# A minibinder against a PTS EIIA type-4 domain

The target is a PTS EIIA type-4 domain-containing protein from Enterococcus.

Target sequence: MIGIIIATHDHLAESLLKTAEAILGDQSCVETLNIEPGATGIQAKVEQVAEQVLKENDELIWLVDMFGGTPFRYASYCMMDDPRQALVTGVNLPMLLQALVNREITAKKLAQLLELEGKQTIRRI

Starting binder: MTRKERKRREFEREMAEELRAEIAADPDEAYNPLVQARLEFLAGDPDGDPEAYEFGREILRRTQ

Predicted structure:
Amino acid sequence: MIGIIIATHDHLAESLLKTAEAILGDQSCVETLNIEPGATGIQAKVEQVAEQVLKENDELIWLVDMFGGTPFRYASYCMMDDPRQALVTGVNLPMLLQALVNREITAKKLAQLLELEGKQTIRRI
Amino acid sequence: MTRKERKRREFEREMAEELRAEIAADPDEAYNPLVQARLEFLAGDPDGDPEAYEFGREILRRTQ
């Protein structure tokens, strides 16, 4: 099964998970990482949370808020060249819901699904 | 250089190429916050791809 880490600027990760759990009920093997302005020791904390998740899950997917942002920097470095980990940027509520209901595939396949489906959930009217 | 380091540098090189093309197509995109974030990612890694690092620093110098 895939563990999920939601890593964002400030408390966006907590709010996304709270909202998703209001819709789906309580979820297991999902961690939030709120990266506040001026935070220190971020790389070590990111690696520690990833290792904790991988103790209980075969694979891990990172859902981060912004491509190139601070959460992306540390999560991408942590996951790079590790076949157990995948990462998707631009996390929003539909993406998180999709991830939570599709945890029985590989992290790589889930990341591909989230990228494709995420683009389709954003519409102009 | 480790495999992880090589992959990181390759990733940064590709990101810089993409950013160059975006900014060349529309120079005002250099001020877009999402473009700025990727430029800051490149400029914040002096041990990454050397050309990507300098590119990020140069564009940020001009736009900040």

Every structure and binding outcome here comes from prediction, and none has been measured.

## Helix 1 at target Tyr77 and Met80

Design 1 changes binder arginine 8 to methionine, yielding a binder predicted to grip the target far more firmly than the starting one. Both side chains lie against target Tyr77 and Met80, but uncharged, flexible methionine probably suits this largely nonpolar surface better. Binder Ala37 also gains contact with target Gly68 and a backbone hydrogen bond to Gly69, while binder Lys4, Leu34 and Glu40 give up contacts. This design becomes the incumbent, the best so far and the base for further changes.

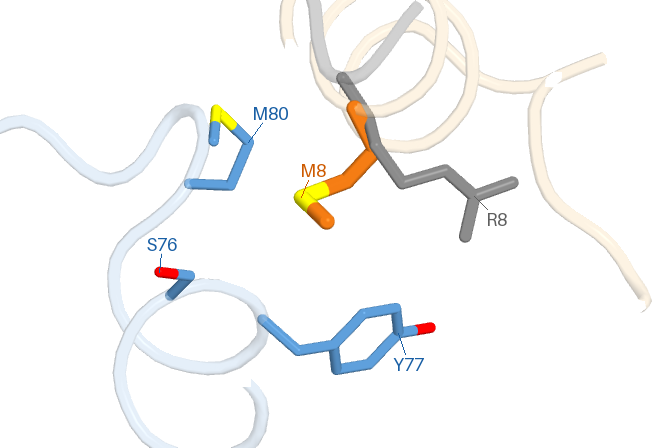
Arginine 8 to methionine beside target Ser76, Tyr77 and Met80, with the old side chain gray, the new one orange and target residues blue. Throughout, dashed lines are the polar contacts of just the one model drawn; a bond that most other predictions lack is treated as absent in the text.

## Helix 3 at the target's Met66 to Gly69 loop

Design 2 changes alanine 37 to histidine, and the modelled variant is seemingly a far weaker binder. Ala37 fits against target Met66 and Gly68, with its backbone bonded to Gly69. With histidine, no reliable complex emerges, perhaps because the ring fits poorly so near the target backbone.

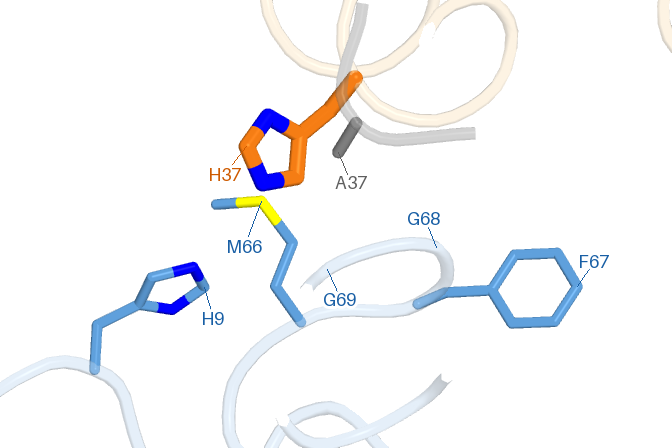
Alanine 37 to histidine, with target His9 and Met66 through Gly69.

Design 3 pairs leucine 34 to tyrosine with arginine 38 to alanine, which badly hurts predicted binding. Leu34 only grazes target Met66 and Phe67, whereas Arg38 rests on Phe67. The variant cannot be placed with confidence. Uncovering Phe67 is a plausible cause, but the changes are not tested apart.

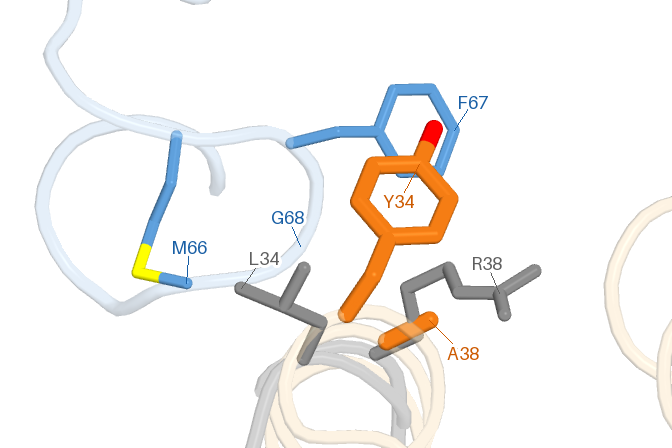
Leucine 34 to tyrosine and arginine 38 to alanine, with target Met66, Phe67 and Gly68.

Design 4 changes arginine 38 to valine, and predicted binding is impaired. Valine still touches target Phe67, but neighbouring binder Ala37 loses contact with target Gly68. A short, beta-branched residue may suit this helix less well. Arg38 stays.

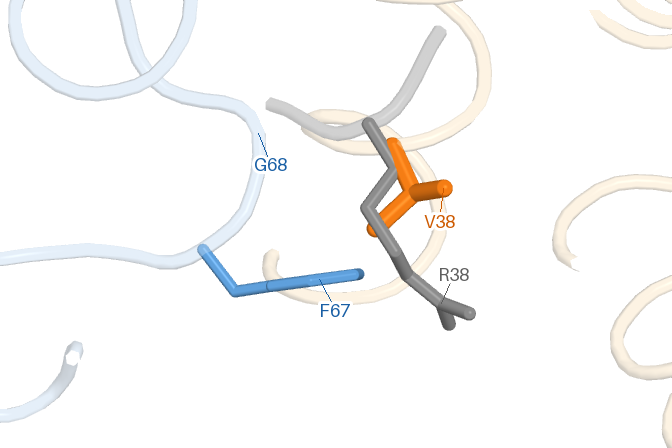
Arginine 38 to valine, with target Phe67 and Gly68.

## Helices 1 and 3, on and off the binding face

Design 5 changes glutamate 17 to arginine, giving a binder expected to hold the target about as firmly as the incumbent. Neither residue makes lasting contact with the target, which may be why the charge reversal matters so little. The change is not kept.

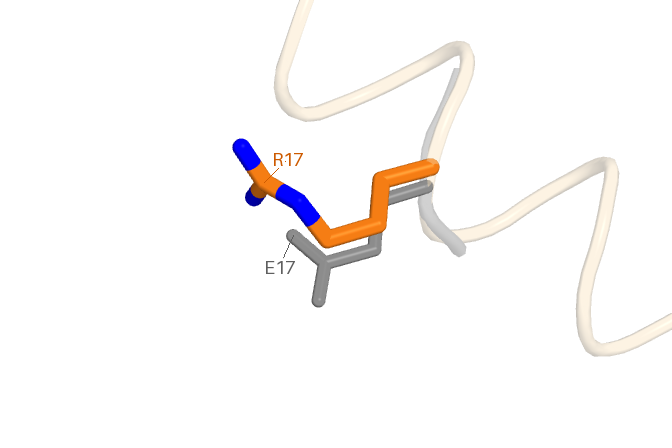
Glutamate 17 to arginine, with no target residue near enough to draw.

Design 6 combines glutamate 12 to glutamine with alanine 37 to proline, and the modelled variant appears to be a stronger binder. Gln12 brushes target Tyr77, where glutamate had no steady contact. Pro37 stays against target Met66 and Gly68 but, lacking an amide hydrogen, drops the backbone bond to Gly69.

Elsewhere, binder Met8 reaches target Ser76, binder Asp45 hydrogen bonds to Tyr77, and the backbone of binder Glu40 bonds to Arg73 again. Binder Lys4 loses its packing against Tyr77, and Lys7 its salt bridge to target Asp81. Proline may steady the early part of helix 3, but neither change can be credited alone. Both enter the incumbent.

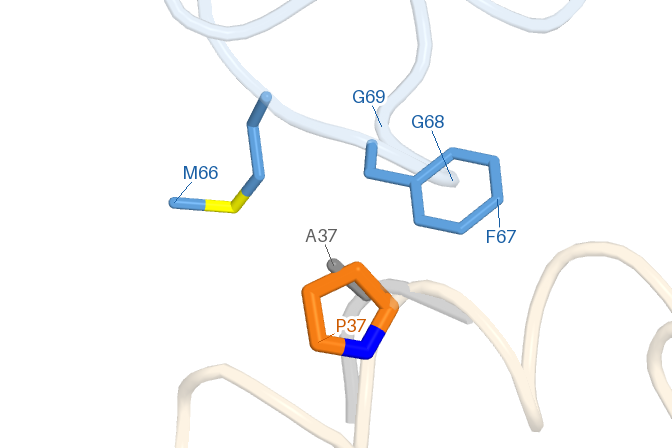
Alanine 37 to proline, with target Met66 through Gly69.

Design 7 changes lysine 4 to methionine and phenylalanine 11 to isoleucine, a pair predicted to hurt binding severely. In the incumbent, Lys4 bonds to the backbone of target Tyr77 and touches Met80, while Phe11 nestles among target Phe67, Phe72 and Met80. The variant has no dependable bound arrangement. Losing the amine, the aromatic ring or both could be responsible.

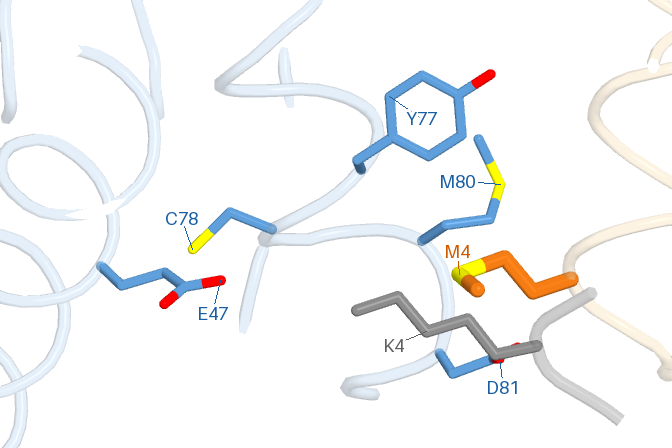
Lysine 4 to methionine, with target Glu47, Tyr77, Cys78, Met80 and Asp81.

Design 8 returns methionine 8 to arginine, and computed binding is greatly impaired. Methionine covers target Ser76, Tyr77 and Met80, whereas arginine keeps only Tyr77. Binder Lys7 regains its salt bridge to target Asp81 without making up the loss. This mirrors design 1 and supports a nonpolar side chain here.

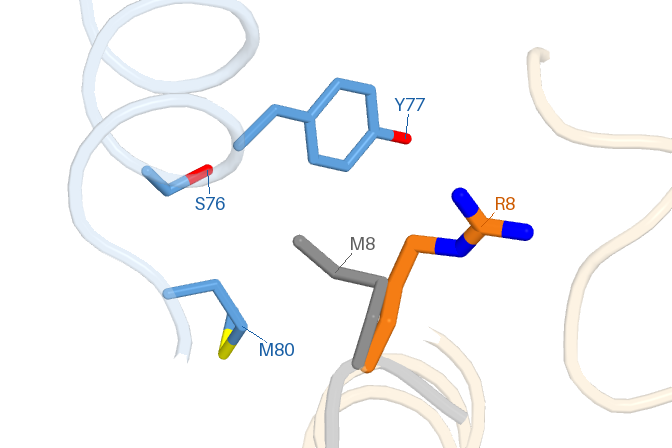
Methionine 8 to arginine, with target Ser76, Tyr77 and Met80.

Design 9 changes lysine 4 to leucine and phenylalanine 41 to asparagine, yielding a binder predicted to grip far less firmly than the incumbent. Phe41 lies across target Gly68, Phe72 and Arg73, and its backbone bonds to Arg73. Small, polar asparagine is unlikely to fill that space, and leucine cannot reproduce the hydrogen bond of Lys4. No convincing complex forms, and the blame cannot be divided.

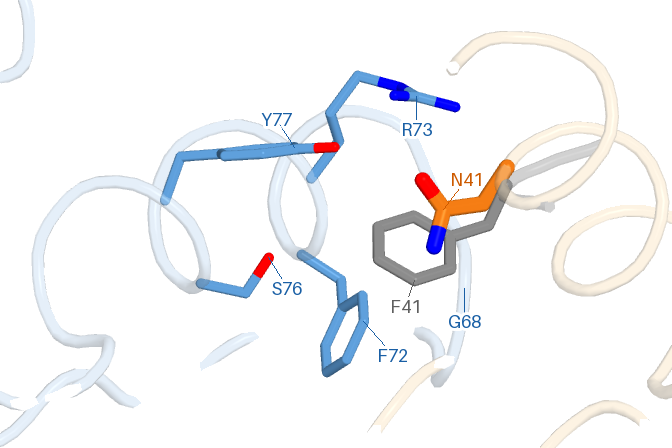
Phenylalanine 41 to asparagine, laid onto the earlier design's pose, with target Gly68, Phe72, Arg73, Ser76 and Tyr77.

Design 10 changes proline 37 to serine, and in the modelled complex it is seemingly a weaker binder. Serine keeps target Met66 and hydrogen bonds to the backbone of Phe67 and Gly69, but no longer rests on Gly68. The salt bridge from binder Lys7 also returns. Proline's snug fit or rigidity may be worth more than these polar contacts.

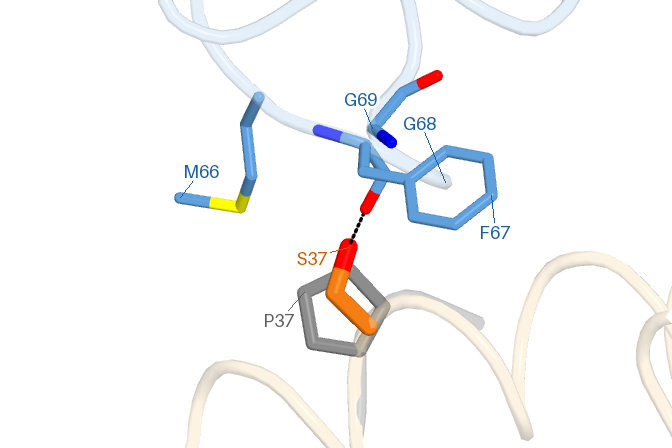
Proline 37 to serine, with target Met66 through Gly69.

Design 11 joins methionine 8 to arginine with glutamate 29 to arginine, which hurts predicted binding. Arg8 again retains only target Tyr77, and the Lys7 salt bridge again reappears. Position 29, on binder helix 2, has no steady target contact with either residue. The setback is milder than in design 8, a difference the contacts do not explain.

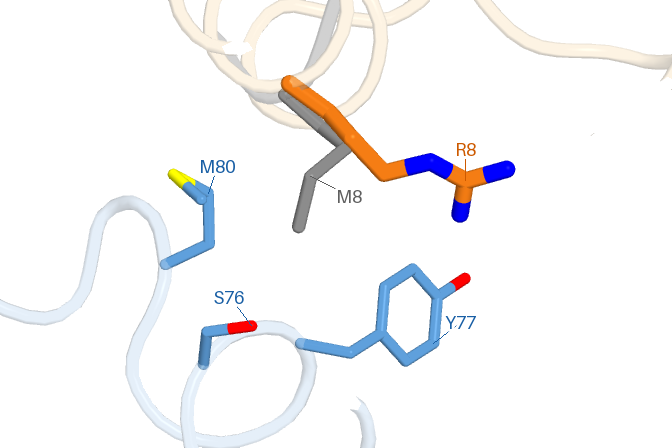
Methionine 8 to arginine, beside target Ser76, Tyr77 and Met80.

## Side chains at target Phe67, Met80 and Asp81

Design 12 changes arginine 38 to glutamine, and predicted binding is essentially preserved. Glutamine leans on target Phe67 as arginine does, so the charge seems dispensable. Binder Pro37 loses contact with target Gly68 at no evident cost, which suggests that the similar loss in design 4 does not fully explain valine's result. The incumbent keeps Arg38.

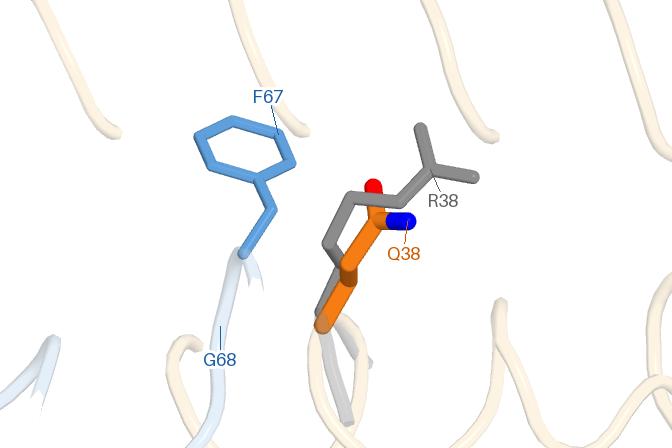
Arginine 38 to glutamine, with target Phe67 and Gly68.

Design 13 changes lysine 7 to histidine, producing a binder expected to hold less firmly than the incumbent. Histidine keeps lysine's contacts with target Met80 and Asp81 and adds a hydrogen bond to Asp81. Nothing in these contacts accounts for the decline.

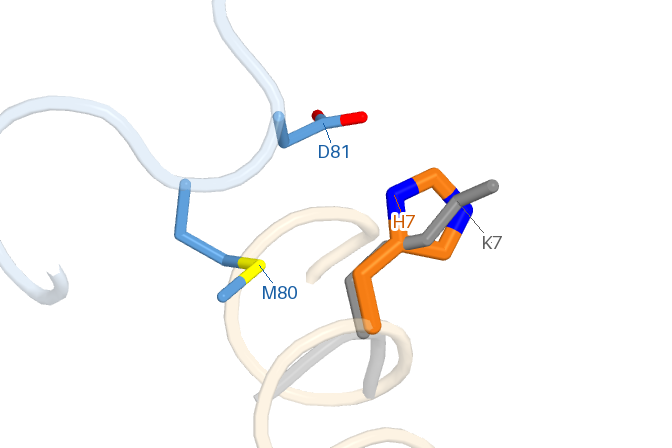
Lysine 7 to histidine, with target Met80 and Asp81.

Design 14 changes lysine 7 to alanine, and the modelled variant seems no different as a binder. Alanine still touches target Met80 and Asp81, though binder Arg3 stops packing against Asp81. Position 7 apparently needs neither length nor charge, so histidine's penalty probably comes from its own ring. Lys7 stays.

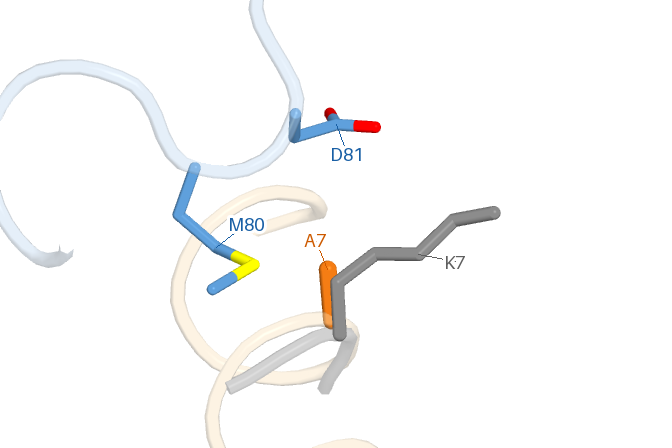
Lysine 7 to alanine, with target Met80 and Asp81.

Design 15 changes methionine 8 to valine, which is predicted to hurt binding. Valine keeps target Tyr77 and Met80 but falls short of Ser76. Taken with the arginine results, this suggests that the site rewards reach as well as nonpolar character.

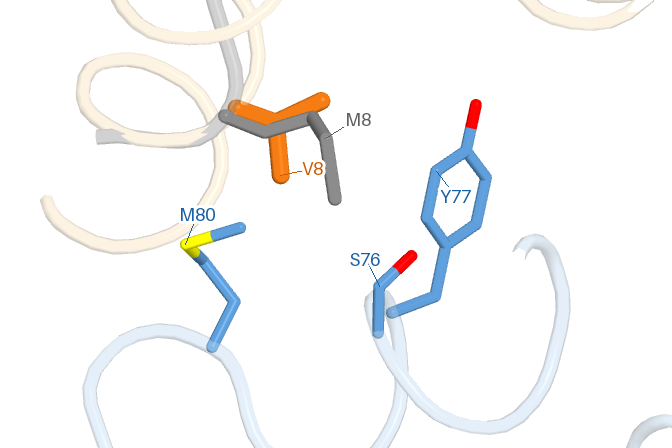
Methionine 8 to valine, with target Ser76, Tyr77 and Met80.

## Helix 2 and the face of helix 3

Design 16 changes glutamate 29 to arginine on its own, and computed binding is improved. Neither side chain steadily touches the target. Binder Lys7 recovers its salt bridge to target Asp81, but it also does so in several weaker designs, so the contacts leave the gain unexplained. A longer-range effect of charge is possible. Arg29 joins the incumbent.

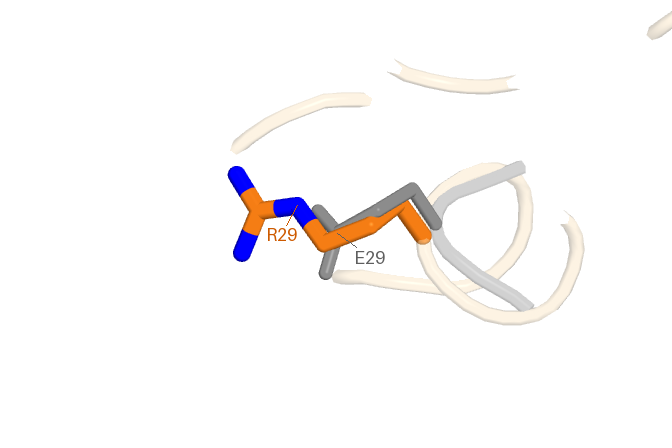
Glutamate 29 to arginine, with no target residue close enough to show.

Design 17 changes phenylalanine 41 to glutamate, yielding a binder predicted to grip far less firmly than the incumbent. The ring of Phe41 now touches target Gly68, Phe72, Arg73 and Tyr77, and with glutamate the binder finds no reliable placement. Although Arg73 offers an opposite charge, a carboxylate seems a poor substitute for broad aromatic packing.

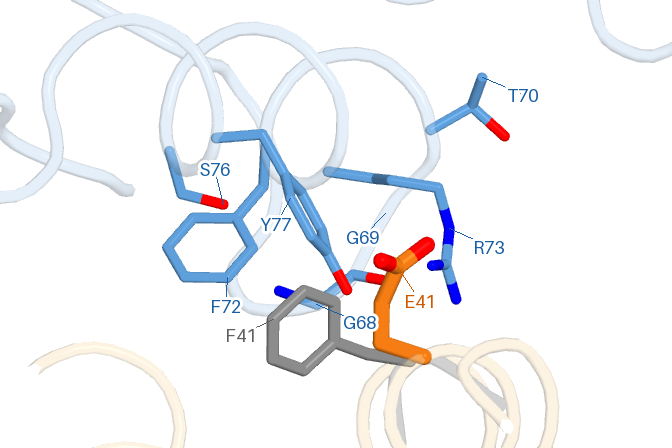
Phenylalanine 41 to glutamate, laid onto the earlier design's pose, with target residues including Gly68, Phe72, Arg73 and Tyr77.

Design 18 changes proline 37 to tyrosine, and the modelled variant appears to be a weaker binder. Tyrosine keeps target Met66 and Gly68 and adds His9 and Gly69. Binder Leu34 gains target Met66, while binder Met15 loses target Phe72. The large ring may shift the binder enough to outweigh its added contacts. Pro37 stays.

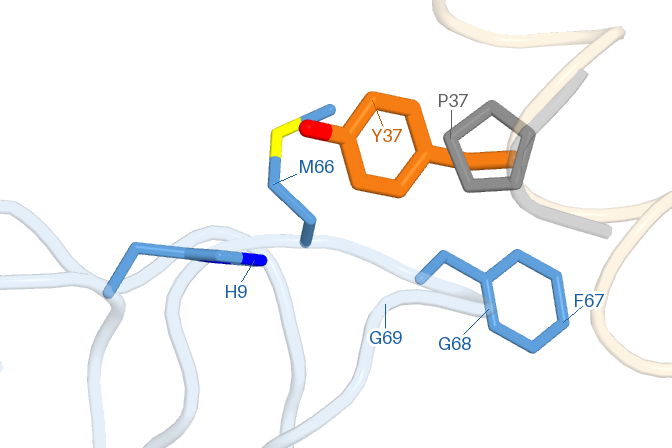
Proline 37 to tyrosine, with target His9 and Met66 through Gly69.

## The whole interface

Design 16 is the best overall, with a confidently modelled interface and far stronger predicted binding than the start. It carries arginine 8 to methionine, glutamate 12 to glutamine, alanine 37 to proline and glutamate 29 to arginine.

Final binder: MTRKERKMREFQREMAEELRAEIAADPDRAYNPLVQPRLEFLAGDPDGDPEAYEFGREILRRTQ

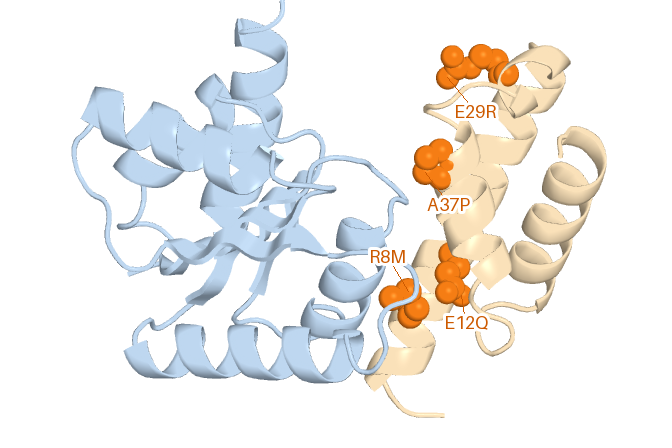
The final complex, with the target pale blue, the binder pale orange and side chains that differ from the start as orange spheres.

The predictions favor a binder that covers target Phe67, Phe72, Tyr77 and Met80 with nonpolar side chains. The clearest cases are long, uncharged methionine at binder position 8, rather than arginine or valine, and aromatic phenylalanine at 41, rather than glutamate. Binder Phe11 and Met15 complete this surface, though neither is tested alone.

At the target's Met66 to Gly69 loop, the predictions favor a compact nonpolar residue at binder position 37, proline or alanine, and disfavor histidine, tyrosine and serine. Position 38 accepts arginine or glutamine against target Phe67, while valine does worse.

Around this core, binder Lys4, Gln12 and Asp45 hydrogen bond to target Tyr77, the helix 3 backbone bonds to target Arg73, and binder Arg3 and Lys7 pair with target Asp81. Position 7 tolerates alanine but not histidine, and away from the interface, arginine is preferred to glutamate at 29. Above all, the predictions argue against trading close nonpolar packing for extra hydrogen bonds or salt bridges.